# Shaping a nanobody against a carrier domain

A lysine on one of the target's helices is the landmark of this site: the starting nanobody's CDR3 loop gathers around it with several backbone hydrogen bonds. The target is a carrier domain-containing protein from the Microgenomates group, and the sequence may represent one domain of it.

Target: MDQTAQSIYKRIAEIVSEVTGSELSDVTPSADLHEDLGMSEIEIAMLVSHIEDEFEILLPKREVKRMMNVFEPVRVANLVELVLEEV

Starting nanobody: QVQLVETGGGLVQAGGSLRLSCAASGNSISNYFMGWYRQAPGKQRELVAAISSSGELKYADSVQGRFTISRDNAKNAVYLQMNSLTPEDTAVYFCNALNFDDDNDDVVEYYWGQGTQVTVSS

Predicted structure:
Amino acid sequence: MDQTAQSIYKRIAEIVSEVTGSELSDVTPSADLHEDLGMSEIEIAMLVSHIEDEFEILLPKREVKRMMNVFEPVRVANLVELVLEEV
Amino acid sequence: QVQLVETGGGLVQAGGSLRLSCAASGNSISNYFMGWYRQAPGKQRELVAAISSSGELKYADSVQGRFTISRDNAKNAVYLQMNSLTPEDTAVYFCNALNFDDDNDDVVEYYWGQGTQVTVSS
Repeated sequence: MDQTAQSIYKRIAEIVSEVTGSELSDVTPSADLHEDLGMSEIEIAMLVSHIEDEFEILLPKREVKRMMNVFEPVRVANLVELVLEEV
Repeated sequence: QVQLVETGGGLVQAGGSLRLSCAASGNSISNYFMGWYRQAPGKQRELVAAISSSGELKYADSVQGRFTISRDNAKNAVYLQMNSLTPEDTAVYFCNALNFDDDNDDVVEYYWGQGTQVTVSS
């Protein structure tokens, strides 16, 4: 993982840990937002708000709706890649 | 575009109550995720309470049982009832809106108000 991607991952992991109360060590790149981290719709909205403010970006609605769909697997690494594409 | 204006802040004694209001204009907030955040001097902005478009609620642990977020879509407003205030609640309180259901935009837009000061004296 390059330095920019690693930097984004660290910040995202910290935000997810704060939003969910999960241990930082449990927010791994392979962790699924729903199955592994148990994030609710409101928690994902909070995560999006933090990301957009922190990185000064706007995330595509299609991708955020996908993150909120409990039947769609979305991993922390997928979110890192999404943020990388927008920065 | 949505503009958010917070009111209701002020000086209050510890143990007292305040009610903050967030008036939205420019668009209906009925489909928005709304939240209250606060920032104390020298600290990062932190979530206080959030309410989804469907009424799902989330509170920070530090305010659970003392604060109540509510929305009134007919008035295009969000409120924060703050009870049992302590000096640790002293901060600027910001209203936040997040829209991902507006068919006219392809990105998730977010909006912040200018904030309202809450000061709790001992």

All structures and binding outcomes here are computed, and none has been measured. Numbering runs sequentially along each chain, not by an antibody scheme, making that lysine Lys61. Each variant mutates the nanobody and is compared with the parent, the best design so far.

## 1. Phe100Asp and Val108Ile

In CDR3, Phe100 rests on target Ala45, Val64 and Met68, while Val108 meets target Glu52, Lys61 and Val64 and pairs backbones with Leu59. What happens with Phe100Asp and Val108Ile together?

Prediction: The score is about level, and the parent stays. The nanobody docks differently, with Asp100 finding no steady partner and Ile108 lying against target Val64 and Lys65. Neither mutation can be judged separately.

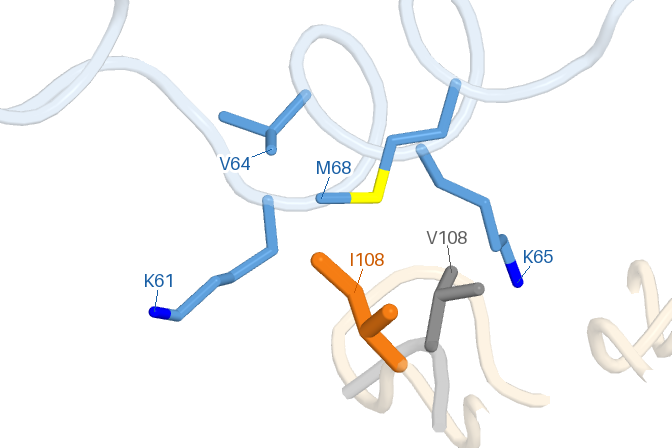
Val108Ile near target Lys61, Val64 and Lys65, with the old binder laid onto the new pose, the old side chain gray, the new one orange and target residues blue. These views use one predicted model apiece and draw its polar contacts as dashes; some don't hold up in repeat predictions, and the text doesn't count them.

## 2. Leu98Trp and Phe100Glu

CDR3's Leu98 sits against target Ala45, Val48 and Ser49, beside Phe100's hydrophobic patch. How does Leu98Trp fare with Phe100Glu?

Prediction: The variant scores far below the parent, and no reliable binding arrangement emerges. Extra bulk, a charge on a nonpolar surface, or both could be responsible.

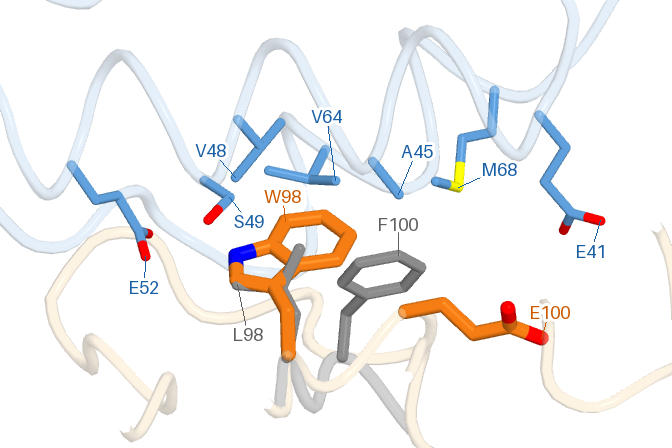
Leu98Trp and Phe100Glu laid onto the parent's pose, near target Ala45, Val48, Val64 and Met68.

## 3. Leu98Phe

What does Leu98Phe alone do against the same target residues, Ala45, Val48 and Ser49?

Prediction: It is a much poorer predicted binder, with an uncertain pose. Taken with the tryptophan variant, this suggests too little room for an aromatic ring against the helix.

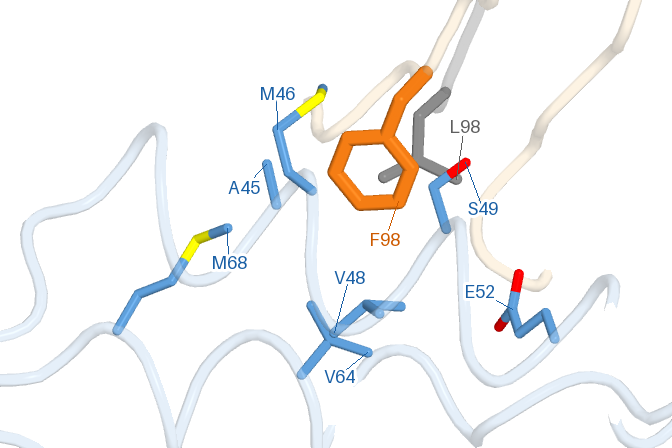
Leu98Phe beside target Ala45, Val48 and Ser49.

## 4. Ser52Leu

Ser52 in CDR2 only grazes target Ile42. What follows from Ser52Leu, which puts a hydrophobic group there?

Prediction: The effect is strongly negative, and the complex cannot be placed with confidence. The position may need a small side chain, whether for clearance or for the loop's shape.

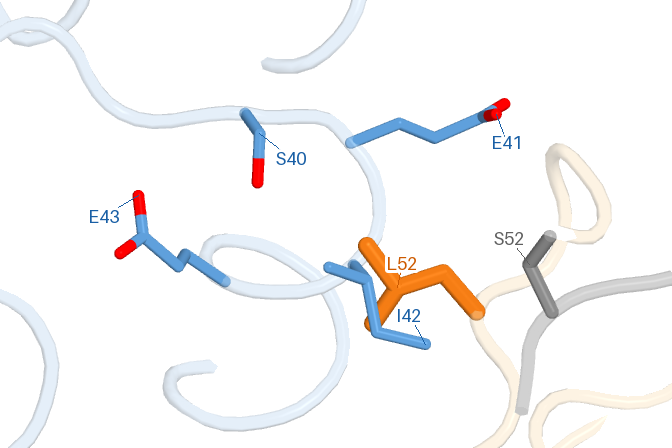
Ser52Leu laid onto the parent's pose, near target Glu41 and Ile42.

## 5. Asp102Tyr

Asp102 in CDR3 forms a backbone hydrogen bond with target Lys61. Does the side-chain change in Asp102Tyr matter?

Prediction: The variant is inferior by the score and lacks a dependable pose. Aspartate may support the turn, or its charge may suit the nearby target lysines.

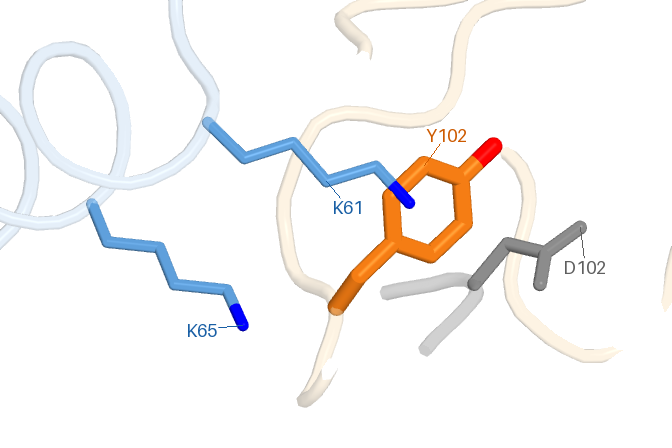
Asp102Tyr laid onto the parent's pose, near target Lys61 and Lys65.

## 6. Ile51Glu

CDR2's Ile51 has only marginal contact with target Ile42. What is the effect of Ile51Glu?

Prediction: It scores below the parent, with no trustworthy docking. So faint a contact explains little, but this isoleucine usually faces a nanobody's core, where a charge would be costly.

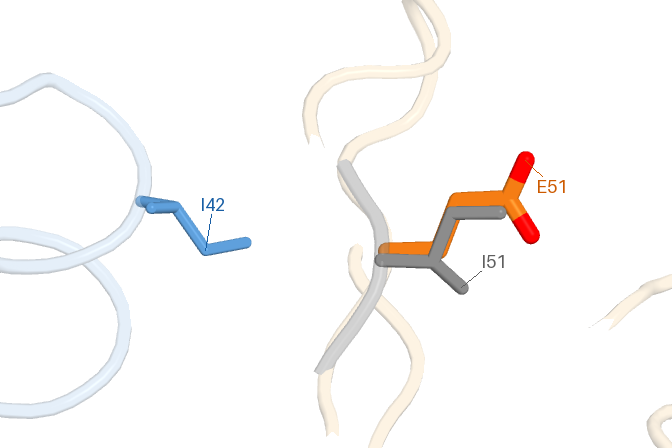
Ile51Glu near target Ile42.

## 7. Asp105Trp

Asp105 makes another of CDR3's backbone hydrogen bonds with target Lys61. What does Asp105Trp bring?

Prediction: The predicted effect is large and negative, leaving the pose unresolved. A big ring system may disturb the loop's approach to the lysine.

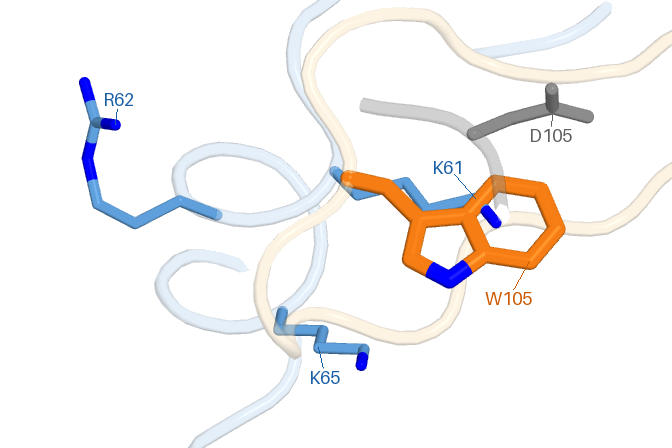
Asp105Trp laid onto the parent's pose, near target Lys61, Arg62 and Lys65.

## 8. Phe33Leu

Phe33 in CDR1 covers target Glu41, Ile42 and Ala45. How does Phe33Leu, still hydrophobic but smaller, compare?

Prediction: This is a poorer predicted binder, without a well-defined pose. Leucine probably cannot span the surface that the flat ring covers.

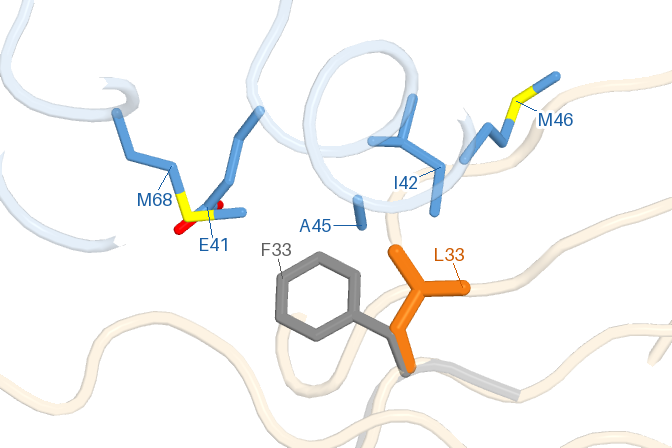
Phe33Leu laid onto the parent's pose, near target Glu41, Ile42 and Ala45.

## 9. Asp103Gly

CDR3's Asp103 just brushes target Lys61. What happens when Asp103Gly removes its side chain?

Prediction: The score hardly moves, and the parent is kept. Gly103 has no stable target contact, while nanobody Arg45 gains a salt bridge and Trp112 a hydrogen bond, both with target Asp53. The aspartate at 103 appears dispensable.

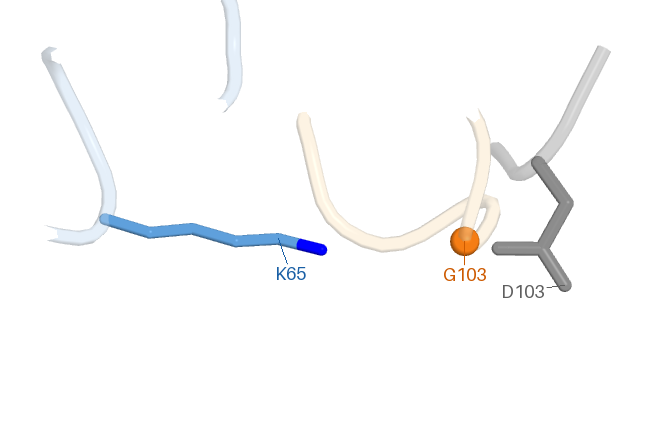
Asp103Gly near target Lys65.

## 10. Phe100Ile

Phe100 lies across target Ala45, Val64 and Met68. How does the branched aliphatic side chain of Phe100Ile compare with the ring?

Prediction: The variant is superior by the score and becomes the parent. Ile100 keeps all those partners, nanobody Phe33 now reaches target Met68, and nanobody Asn99 adds a backbone hydrogen bond with target Lys61. A more compact hydrophobic group may let its neighbors settle closer.

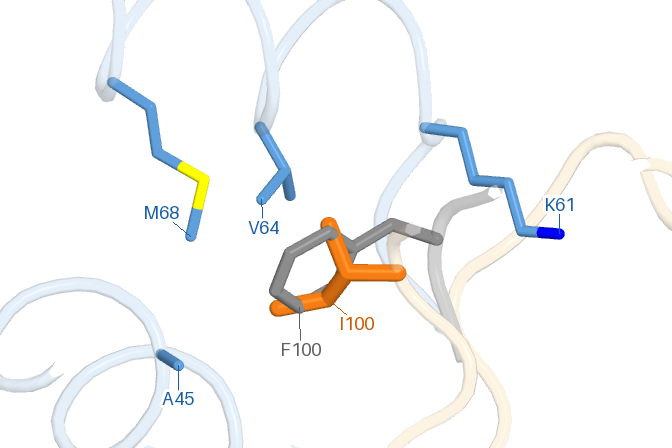
Phe100Ile among target Ala45, Lys61, Val64 and Met68.

## 11. Leu98Ile

In this parent, Leu98 touches target Ala45 and Ser49. What does moving its branch point with Leu98Ile do?

Prediction: The two designs score about alike, so leucine stays. Ile98 touches the same residues, consistent with a space that accepts medium-sized aliphatic groups.

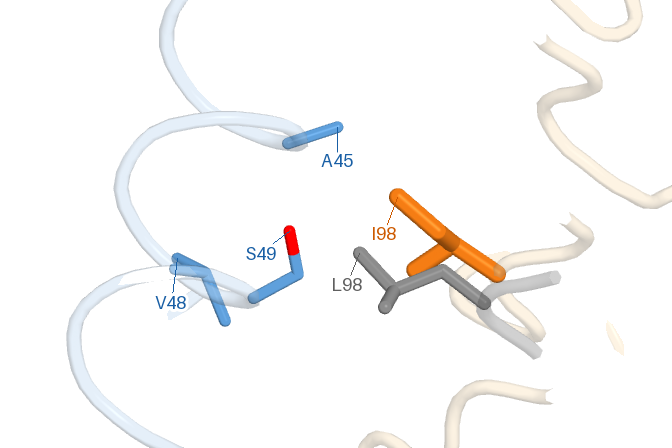
Leu98Ile beside target Ala45, Val48 and Ser49.

## 12. Asp105Ser

Asp105 still bonds to target Lys61 through the backbone. What comes of Asp105Ser, which is small and uncharged?

Prediction: The effect is essentially neutral, and the mutation is not adopted. Ser105 preserves the hydrogen bond. Given the tryptophan result, modest size seems to matter more here than charge.

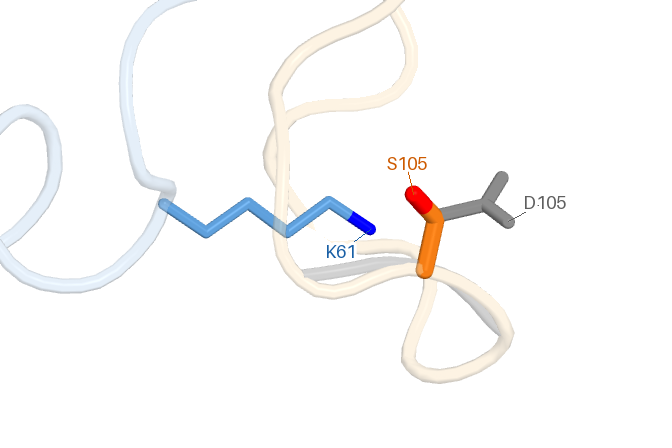
Asp105Ser beside target Lys61.

## 13. Ser52Glu

Nanobody Ser52 remains at the fringe of target Ile42. How does a charged replacement, Ser52Glu, fare?

Prediction: It is far inferior by the score, and no convincing complex forms. Repulsion from target Glu41 could contribute, but leucine also scores poorly here, so size is the likelier shared cause.

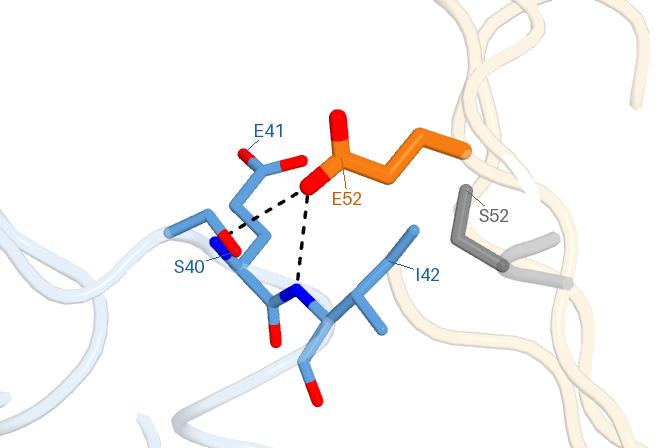
Ser52Glu near target Ser40, Glu41 and Ile42.

## 14. Val108Ile

Val108 now nestles among target Val48, Glu52, Lys61 and Val64, pairing backbones with Leu59. What does Val108Ile do by itself?

Prediction: The variant scores below the parent. Ile108 keeps the backbone bond but leaves target Val48 and Glu52. Nanobody Phe33, Leu98 and Asn99 lose their respective contacts with target Met68, Ser49 and Lys61, although Ile100 reaches target Lys65. Nanobody Glu46 also nears the like-charged target Glu18. The added carbon seems to shift the fit in this pose, whereas variant 1 docks differently altogether.

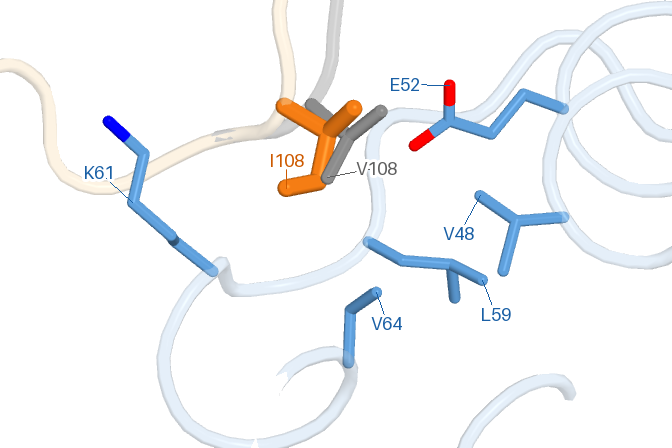
Val108Ile among target Val48, Glu52, Leu59, Lys61 and Val64.

## 15. Asp106Ile

CDR3's Asp106 shares a backbone-to-backbone hydrogen bond with target Lys61. What is the result of Asp106Ile?

Prediction: Predicted binding is much poorer, and the pose is doubtful. Aspartate readily adopts turn geometries that a β-branched residue resists, which may explain the loss.

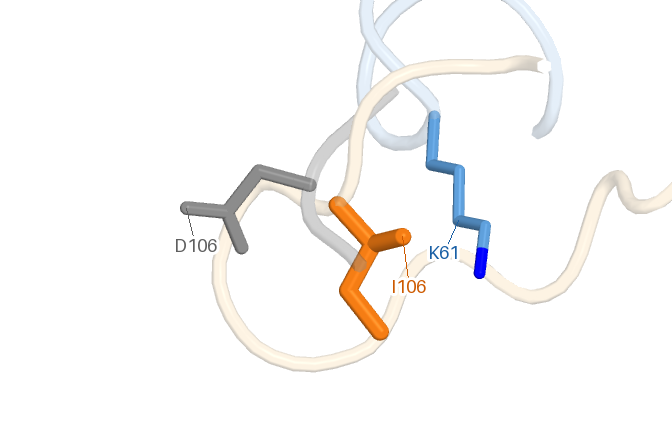
Asp106Ile laid onto the parent's pose, beside target Lys61.

## 16. Tyr110Ser

Tyr110 in CDR3 leans on target Glu52, Asp53 and Leu58. What happens when Tyr110Ser trades the ring for a short hydroxyl side chain?

Prediction: The predicted effect is positive, and this becomes the parent. Ser110 touches target Ser49 and hydrogen-bonds to Glu52 through both side chain and backbone. In the framework, Tyr37 gains packing and a hydrogen bond with target Met46, and Trp112 meets target Ser49. Nanobody Lys58, Leu98 and Asn99 give up contacts with target Met46, Ser49 and Lys61, respectively. Removing the ring plausibly lets the helix approach the framework.

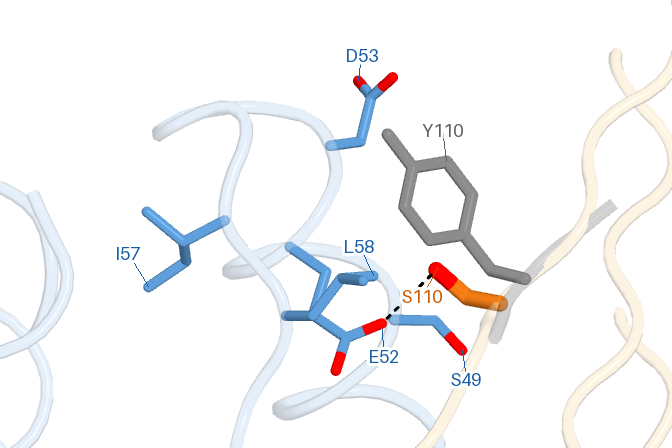
Tyr110Ser near target Ser49, Glu52, Asp53 and Leu58.

## 17. Asp105Phe and Asp106Glu

Asp105 now only skims target Lys61, while Asp106 keeps its backbone bond there. How do Asp105Phe and Asp106Glu fare together?

Prediction: The pair scores far below the parent, with no secure pose. The result echoes the earlier tryptophan at 105, but either mutation could be distorting the turn.

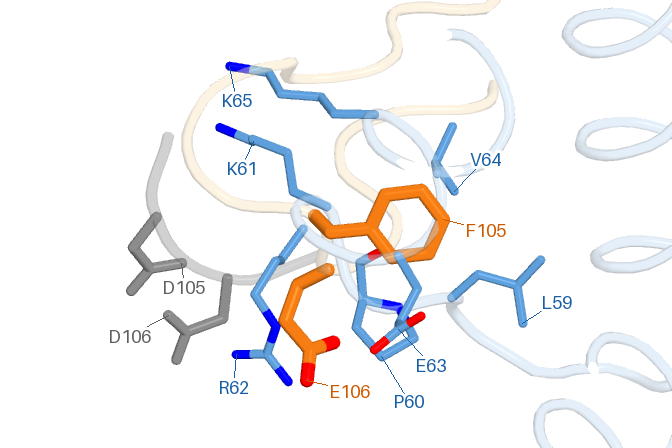
Asp105Phe and Asp106Glu laid onto the parent's pose, near target Pro60, Lys61 and Arg62.

## 18. Lys58Ile and Leu98Ile

CDR2's Lys58 lies along target Ile42 and Glu43, forms a salt bridge with Glu43 and hydrogen-bonds to the backbone of Val19. Leu98 touches target Ala45 and Val48. What do Lys58Ile and Leu98Ile do together?

Prediction: The variant is a better predicted binder and replaces the parent. Ile58 keeps the packing without the polar bonds, and Ile98 keeps leucine's partners. Nanobody Glu46 and Leu47 gain contact with target Glu18 and Val19, respectively. Nanobody Glu56 no longer sits close to the like-charged target Glu41, though Phe33 loses target Met68. Leu98Ile is neutral in an earlier parent, which hints that nonpolar packing at 58 helps, but Lys58Ile is never tested alone.

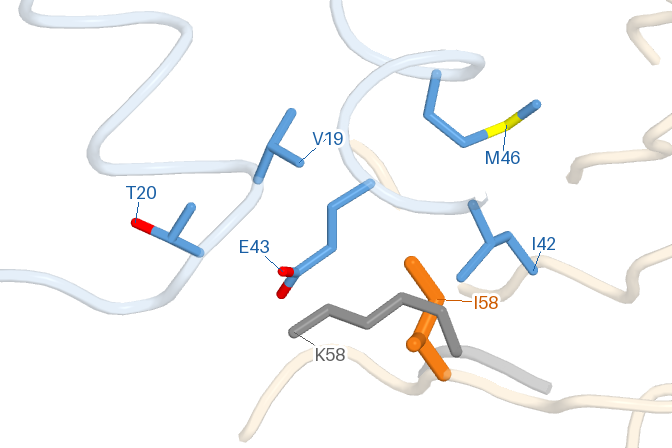
Lys58Ile near target Val19, Ile42, Glu43 and Met46.

## What the target asks of a binder

The best design carries Lys58Ile, Leu98Ile, Phe100Ile and Tyr110Ser. It scores far above the starting nanobody, and its interface is modelled with confidence.

Final nanobody: QVQLVETGGGLVQAGGSLRLSCAASGNSISNYFMGWYRQAPGKQRELVAAISSSGELIYADSVQGRFTISRDNAKNAVYLQMNSLTPEDTAVYFCNAINIDDDNDDVVESYWGQGTQVTVSS

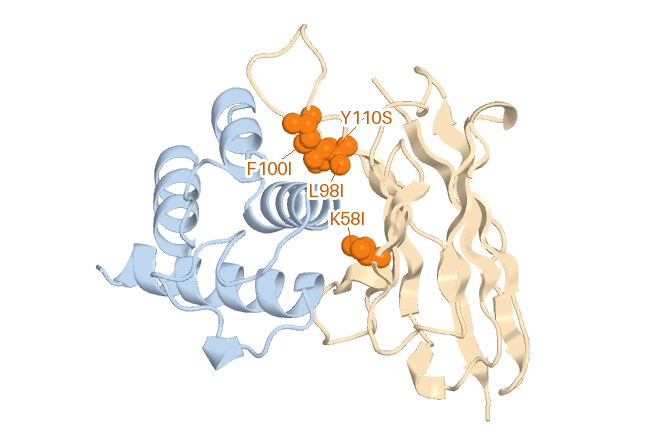
The whole final complex, with the target pale blue, the binder pale orange and side chains that differ from the start as orange spheres.

The predictions favor closely fitted hydrophobic side chains along the target's helices. On the nanobody, that means an aromatic ring at 33 over target Ile42 and Ala45, leucine or isoleucine at 98 against Ala45 and Val48, and isoleucine at 100 on Val64 and Met68. Isoleucine at 58 appears to suit target Ile42, despite the lost salt bridge.

Around target Leu59 and Lys61, they favor preserving CDR3's backbone hydrogen bonds, with aspartate at 102 and 106, a small polar residue at 105 and valine at 108. At 110, they prefer serine, which can hydrogen-bond to target Glu52.

They weigh against aromatic rings at nanobody positions 98, 102 and 105, larger side chains at 52, a negative charge at 51, and isoleucine at 106 or 108. On this surface, added bulk is usually predicted to cost more than it gains.